The target is PITH domain-containing protein 1-like, from Hydra vulgaris: MSGSCRHGQHEHFCSDEEDLSTVYSLYNKIDKDKLQCLNEAVDGSGKTVFKSWTERLDTTKFVESDCDEELLFNIPFTGSIKLKSLLVIGGEDNFHPSQMKLFKNRPYMTFDDTLCEPDQIFNIVPDHEGNIEYHTKVARFSNVEHLSIYFSSNFGENTTKIYYIGLKGDYMESHKHGVTICNYEAKANPSDHLKNEYVAAEYSVK

The starting binder is a nanobody, numbered sequentially along its chain: QVQLQESGGGLVQAGGSLRLSCAASGSIFSIISMGWYRQAPGKQREFVAISYGGGSQYAGSVKGRFTISRDNAKNTVYLQMNSLEPEDTAVYYCNVQTITDSYWGQGTQVTVSA

Predicted complex (target, then binder):
């Protein structure tokens, strides 16, 4: 067959070269209508970096920061994920981010909120092809419904540029949270009882 | 568990040179990068240089004067600092990034006198 292969890769994959596209599939589980990217220069550009593995080198879908080098993503998922690893393809030269901090289950973070202790920090290196994968401490990232990623610095430019953020892990439909959703549907009201202060506290405690 | 051993700091006159080294030991798996940051009194820690599998990167203020190099057999990173200026005075910290963790050394003082 087009296999071919011999000389490239006699490994297990002469036939299907896109096995990473099945592995980096959590972008499909993002509620993109509710995704925020704070400090994006172009409205809506931040959500475009969550795309398929095969699109990772598409330079027409990118975010660049506006006022300074910082970018903060608030990423809601449609259920619960177990986040195992991530990777970042960043801008050319010194526009590439140099550090990222992960915060789980803290929806609607602002930059002031990033002063709190993150769940994990990575000093990241330039990666223009998606070659470098950063692994979470999986026990800490096993029930993630919201992920915030704070890119705090780059290698020396005034703005930060990102082409692709890959998220790898497992997805679970939310059956416990479906009960909460049913409460919302049943009550469609503003809120004292639907003020998620109480329910969210139980919810976030797990 | 990774341990970092830094050395090579000290006092030098402007225009002089120093060579920092940082040896990583312990359970050293999956190192992505080794590099150097610095912090002057009253300032935030700033990036200086990193070495990684795809190359190296330098802060603009040190480019052309500092050279990072790495001995993979010894898991040791070096920073050759030439043409030192008083503005280079800082504590220099070694950083090692693995696929999961970031490790920092205790720092070594570099002082450049006018």

Every structure and binding outcome here is computed, and none has been measured.

## Step 1: positions 32 and 52

The binder receives Ile32→Phe in CDR1 and Tyr52→Ile in CDR2. Ile32 rests against target Val125, Ile132 and Tyr134, and Tyr52 against target Val125 and Pro126. The variant scores far below the starting design, which remains the baseline. It cannot be placed reliably on the target, so contacts offer no explanation.

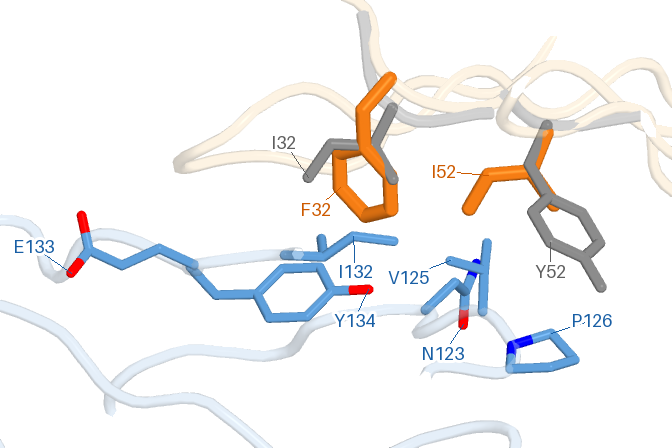
Ile32→Phe and Tyr52→Ile overlaid on the earlier pose, with old side chains gray, new ones orange and target residues, including Val125, Pro126 and Tyr134, blue. Dashes in these pictures mark polar contacts in a single prediction; some don't hold up in repeat predictions, and the text doesn't count them.

## Step 2: positions 101 and 102

In CDR3, Asp101→Gly removes a salt bridge to target Lys137, and Ser102→Ala removes a hydrogen bond to target Asn123. Computed binding goes down sharply. No dependable pose emerges, though the loss of these polar groups is a plausible cause.

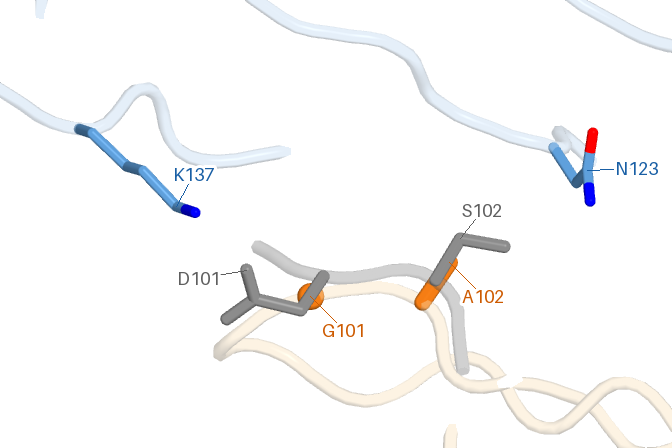
Asp101→Gly and Ser102→Ala overlaid on the earlier pose, beside target Asn123 and Lys137.

## Step 3: positions 99 and 100

Ile99→His and Thr100→Ile change CDR3 residues that lie against target His135. Their backbones hydrogen-bond to target His135 and Gln120, respectively. The pair is predicted to stabilize the complex and enters the baseline.

The earlier contacts survive. His99 adds a hydrogen bond to the backbone of target Glu133, which isoleucine's side chain cannot make. Ile100 reaches target Lys137, whose long hydrocarbon stem suits a nonpolar neighbor. Either addition could account for the gain.

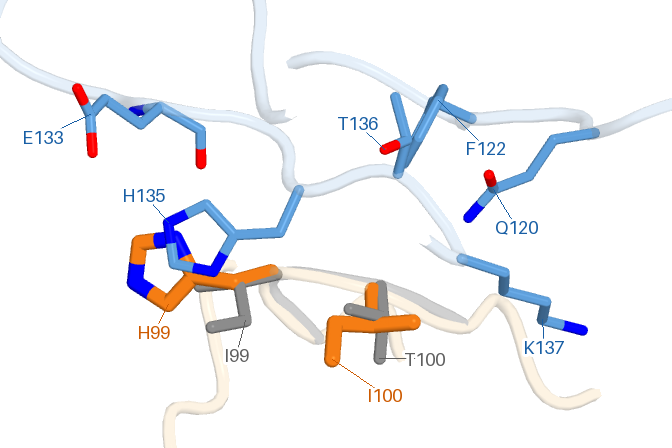
Ile99→His and Thr100→Ile with target Gln120, Glu133, His135 and Lys137.

## Step 4: positions 52 and 100

Tyr52→Gln replaces the ring over target Val125 and Pro126, while Ile100→Leu alters the residue touching target Gln120, His135 and Lys137. Together they are expected to reduce affinity greatly.

Gln52 keeps its neighbors and bonds to the backbone of target Pro126, but the binder shifts. Leu100 retains only His135, and binder Ile32 leaves target Val125 and Ile132. The new hydrogen bond apparently cannot offset these losses.

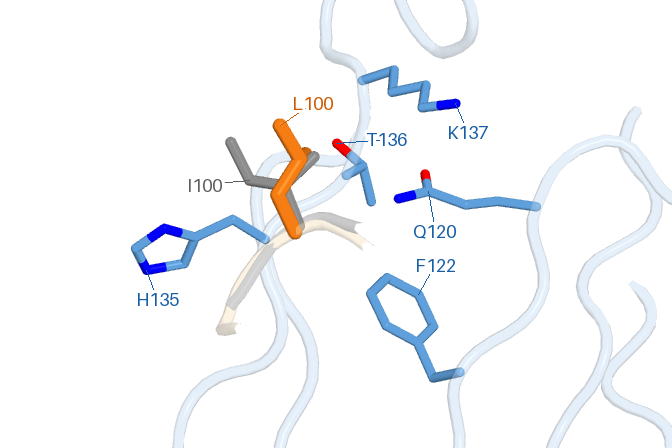
Ile100→Leu with target Gln120, His135 and Lys137.

## Step 5: positions 50 and 101

Ile50→Trp enlarges a CDR2 residue touching target Val125 and Phe155, and Asp101→Tyr replaces the charged partner of target Lys137. The result scores far below the baseline.

Trp50 trades Phe155 for target Asn123. Tyr101 leans on Lys137 but cannot pair with its charge, and binder Ile100 loses that lysine. Both the missing salt bridge and the rearranged packing may matter.

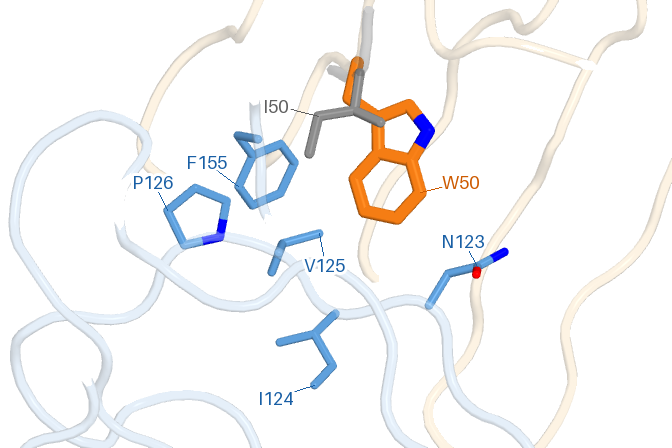
Ile50→Trp with target Asn123, Val125 and Phe155.

## Step 6: positions 52 and 102

Tyr52→His puts a smaller ring beside target Val125 and Pro126, and Ser102→Asp replaces the hydroxyl bonded to target Asn123. Computed binding goes down.

His52 keeps the tyrosine's partners, but Asp102 only grazes target Ile121 and Asn123, and binder Ile50 loses target Val125 and Phe155. The lost bond and looser nonpolar contact probably share the cost.

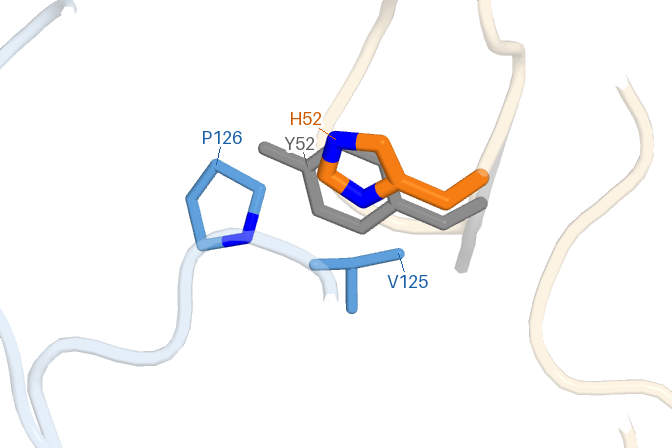
Tyr52→His with target Val125 and Pro126.

## Step 7: positions 33 and 52

Ser33→His enlarges a CDR1 residue that scarcely reaches target Val125, while Tyr52→Phe takes the hydroxyl off the ring beside target Val125 and Pro126. The pair is predicted to destabilize the complex substantially.

Phe52 keeps the same contacts. His33 meets target Val125 and Asn123, bonding to the latter's backbone, while binder Ile32 loses Val125. The histidine may crowd its neighbor, although the missing hydroxyl could also contribute.

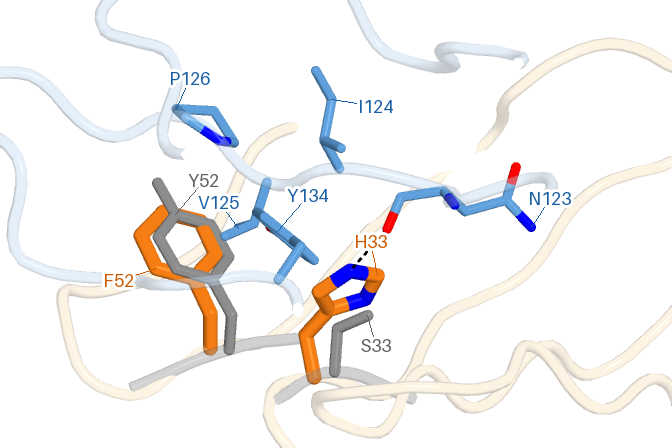
Ser33→His and Tyr52→Phe with target Asn123, Val125 and Pro126.

## Step 8: positions 30 and 57

Ser30→Gly changes a CDR1 residue with no lasting target contact. Gln57→Leu changes a CDR2 residue that hydrogen-bonds to target Asn94 and touches target Phe155. This variant scores above the baseline, and both replacements are carried forward.

Leu57 gives up the hydrogen bond and settles against target Asp93 and Phe155, while binder Asn95 gains packing with target Asn123. Leucine plausibly suits the nonpolar phenyl ring better than glutamine does. Gly30 still has no steady contact, but an effect through loop flexibility is possible.

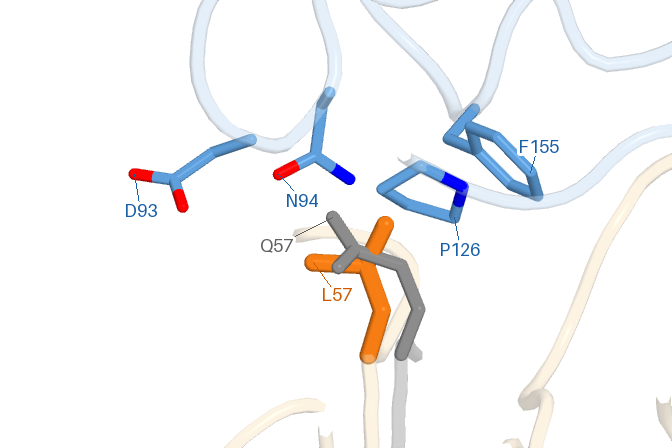
Gln57→Leu with target Asp93, Asn94 and Phe155.

## Step 9: positions 33 and 50

Ser33→Leu adds bulk at the edge of target Val125, and Ile50→Val shortens a side chain resting on target Phe155. Computed binding falls steeply.

Both new residues contact Val125, but Val50 no longer reaches Phe155, and binder Ile32 loses target Ile132. Extra coverage of Val125 seems a poor exchange for the nonpolar contacts around it.

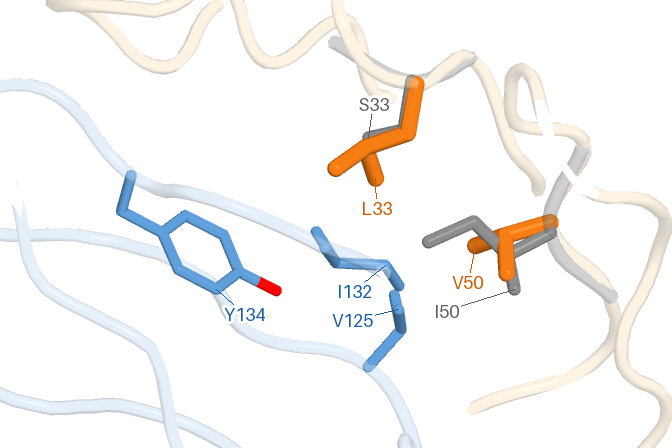
Ser33→Leu and Ile50→Val near target Val125, Ile132 and Tyr134, with the old binder overlaid on the new pose.

## Step 10: positions 52 and 58

Tyr52→Asp replaces the ring against target Val125 and Pro126, and Tyr58→Asp alters a CDR2 residue whose backbone bonds to target Asn94. A large reduction in affinity is expected.

Asp58 preserves the backbone bond, but Asp52 only brushes Pro126, and binder Ile32 loses target Ile132. A short, charged side chain is probably ill suited to the nonpolar valine and proline.

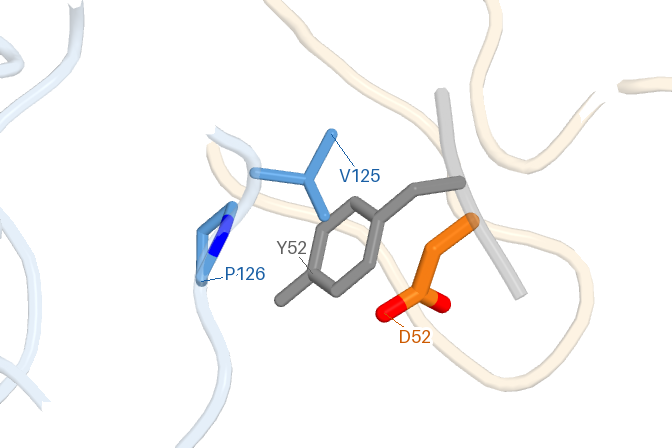
Tyr52→Asp with target Val125 and Pro126.

## Step 11: positions 95 and 99

Asn95→Arg lengthens a CDR3 partner of target Asn123, and His99→Leu replaces the residue bonded to the backbones of target Glu133 and His135. The design scores far below the baseline.

Arg95 still bonds to Asn123, but the binder moves. Leu99 now pairs with the Asn123 backbone and touches target Tyr134, while binder Ile32 loses target Ile132 and Tyr134. CDR3 appears to have slipped out of its earlier alignment.

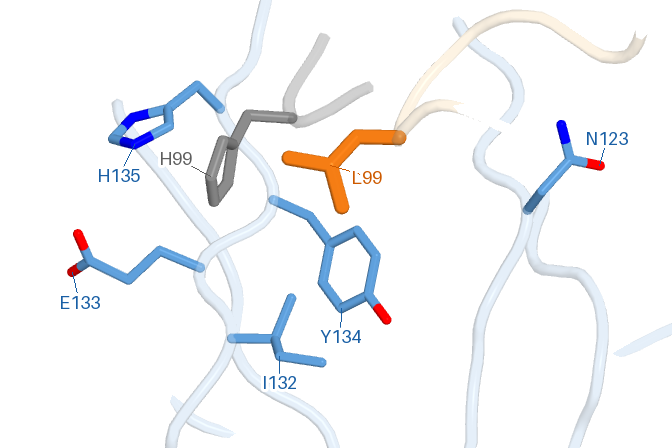
His99→Leu with target Asn123, Glu133, Tyr134 and His135.

## Step 12: positions 32 and 95

Ile32→Ser shrinks the side chain among target Val125, Ile132 and Tyr134, while Asn95→Asp makes an acid of the amide bonded to target Asn123. The complex is predicted to be much less stable.

Both new residues make only faint contact, and binder His99 loses its bonds to target Glu133 and His135. Serine is likely too small and polar for this patch, and aspartate lacks the amide's hydrogen-bond donor.

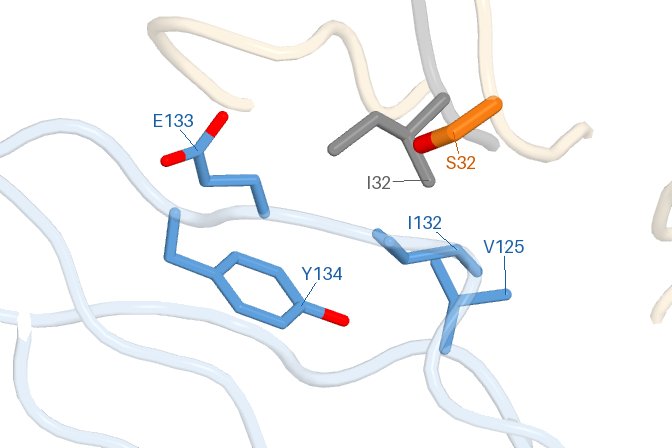
Ile32→Ser with target Val125, Ile132 and Tyr134.

## Step 13: positions 57 and 100

Leu57→His changes the contact with target Asp93 and Phe155, and Ile100→His the contact with target His135 and Lys137. Computed binding drops by a wide margin.

His57 keeps its partners, reaches target Pro126 and bonds to target Asn94. His100, however, loses Lys137, and binder Asn95 loses its packing with target Asn123. Aliphatic side chains may suit one or both sites better than a polar ring.

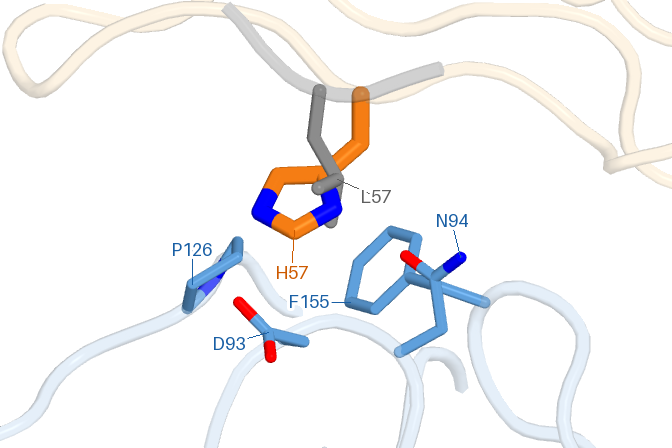
Leu57→His with target Asp93, Asn94, Pro126 and Phe155.

## Step 14: positions 33 and 58

Ser33→Tyr puts a ring where serine skims target Val125, and Tyr58→Asn changes the residue whose backbone bonds to target Asn94. These replacements are expected to reduce affinity severely.

Tyr33 lies against target Asn123 and Val125, and Asn58 keeps the backbone bond. Elsewhere, binder Leu57 loses target Asp93, and binder Asn95 its packing with Asn123. Crowding at 33 or loss of the ring at 58 may be responsible.

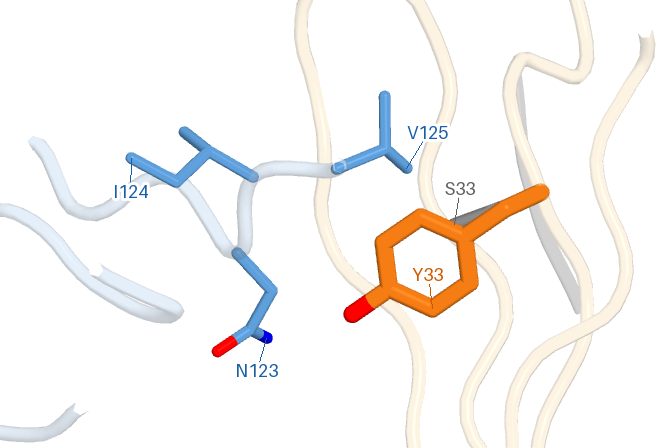
Ser33→Tyr with target Asn123, Ile124 and Val125.

## Step 15: positions 52 and 97

Tyr52→Ser removes the ring over target Val125 and Pro126. Gln97→Met replaces a CDR3 amide that touches target Phe122 and Asn123 and bonds to the latter's backbone. The variant scores below the baseline.

Ser52 hardly reaches the target. Met97 lies along target Asn123, Ile124 and Val125 without the hydrogen bond, and binder Asn95 loses Asn123. New packing by binder Ser33, Ile50 and Ser102 may partly cushion these losses.

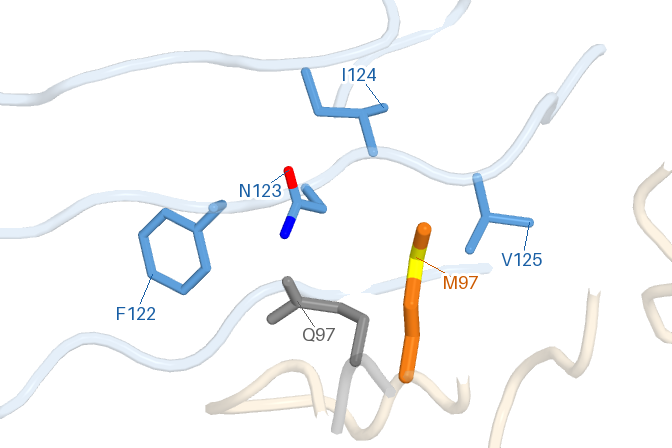
Gln97→Met with target Phe122, Asn123, Ile124 and Val125.

## Step 16: positions 52 and 99

Tyr52→Ile alters the contact with target Val125 and Pro126, and His99→Leu the contact with target Glu133 and His135. The pair is predicted to destabilize the complex greatly.

Ile52 keeps its neighbors, but Leu99 only grazes target Asn131. Binder Ile32 loses target Val125 and Tyr134, and binder Ile50 loses target Phe155. As in step 11, this suggests that His99 helps seat the binder, though neither step isolates it.

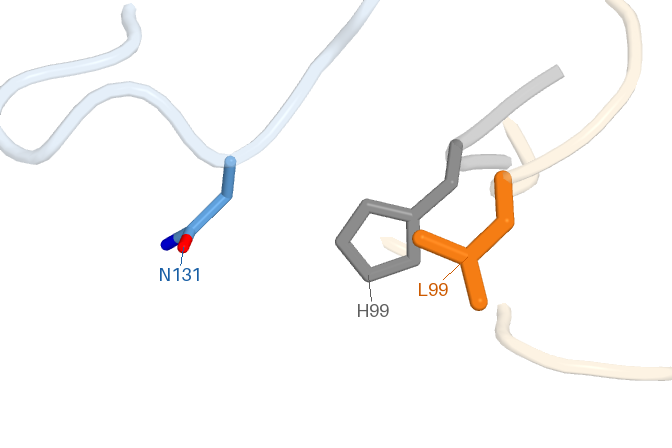
His99→Leu near target Asn131, with the old binder overlaid on the new pose.

## What this target wants

The best design carries Ser30→Gly, Gln57→Leu, Ile99→His and Thr100→Ile from steps 3 and 8. It scores far above the start, and its interface is modelled with confidence.

Final sequence: QVQLQESGGGLVQAGGSLRLSCAASGSIFGIISMGWYRQAPGKQREFVAISYGGGSLYAGSVKGRFTISRDNAKNTVYLQMNSLEPEDTAVYYCNVQTHIDSYWGQGTQVTVSA

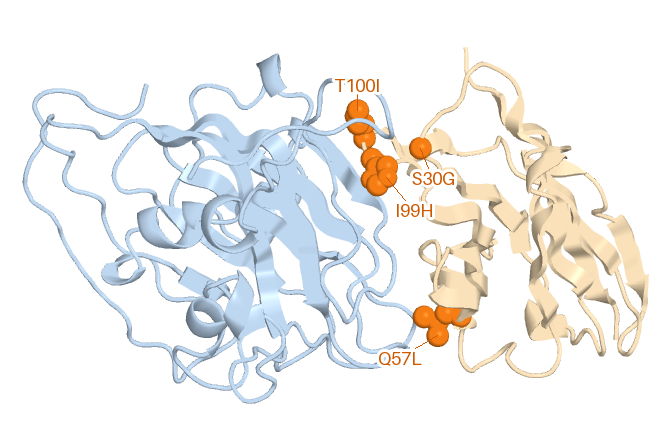
The final complex, with the target pale blue, the binder pale orange and side chains that differ from the start as orange spheres.

In CDR3, the predictions favor polar Asn95, Gln97 and Ser102 around target Asn123, and His99 bonded to the backbones of target Glu133 and His135. Beside target Lys137, they favor the binder's nonpolar Ile100 and acidic Asp101.

Elsewhere they favor nonpolar and aromatic contact: binder Ile32 against target Val125, Ile132 and Tyr134, binder Tyr52 over target Val125 and Pro126, and binder Phe47, Ile50 and Leu57 around target Phe155. Binder Tyr58 adds a backbone bond to target Asn94.

They disfavor designs that enlarge the binder's Ser33, resize Ile32 or Ile50, replace Tyr52 or Tyr58, or give up the polar contacts of CDR3. All replacements come in pairs, so these individual preferences are inferences. Several variants gain a hydrogen bond yet score far lower, so any new contact should be weighed against the packing lost around it.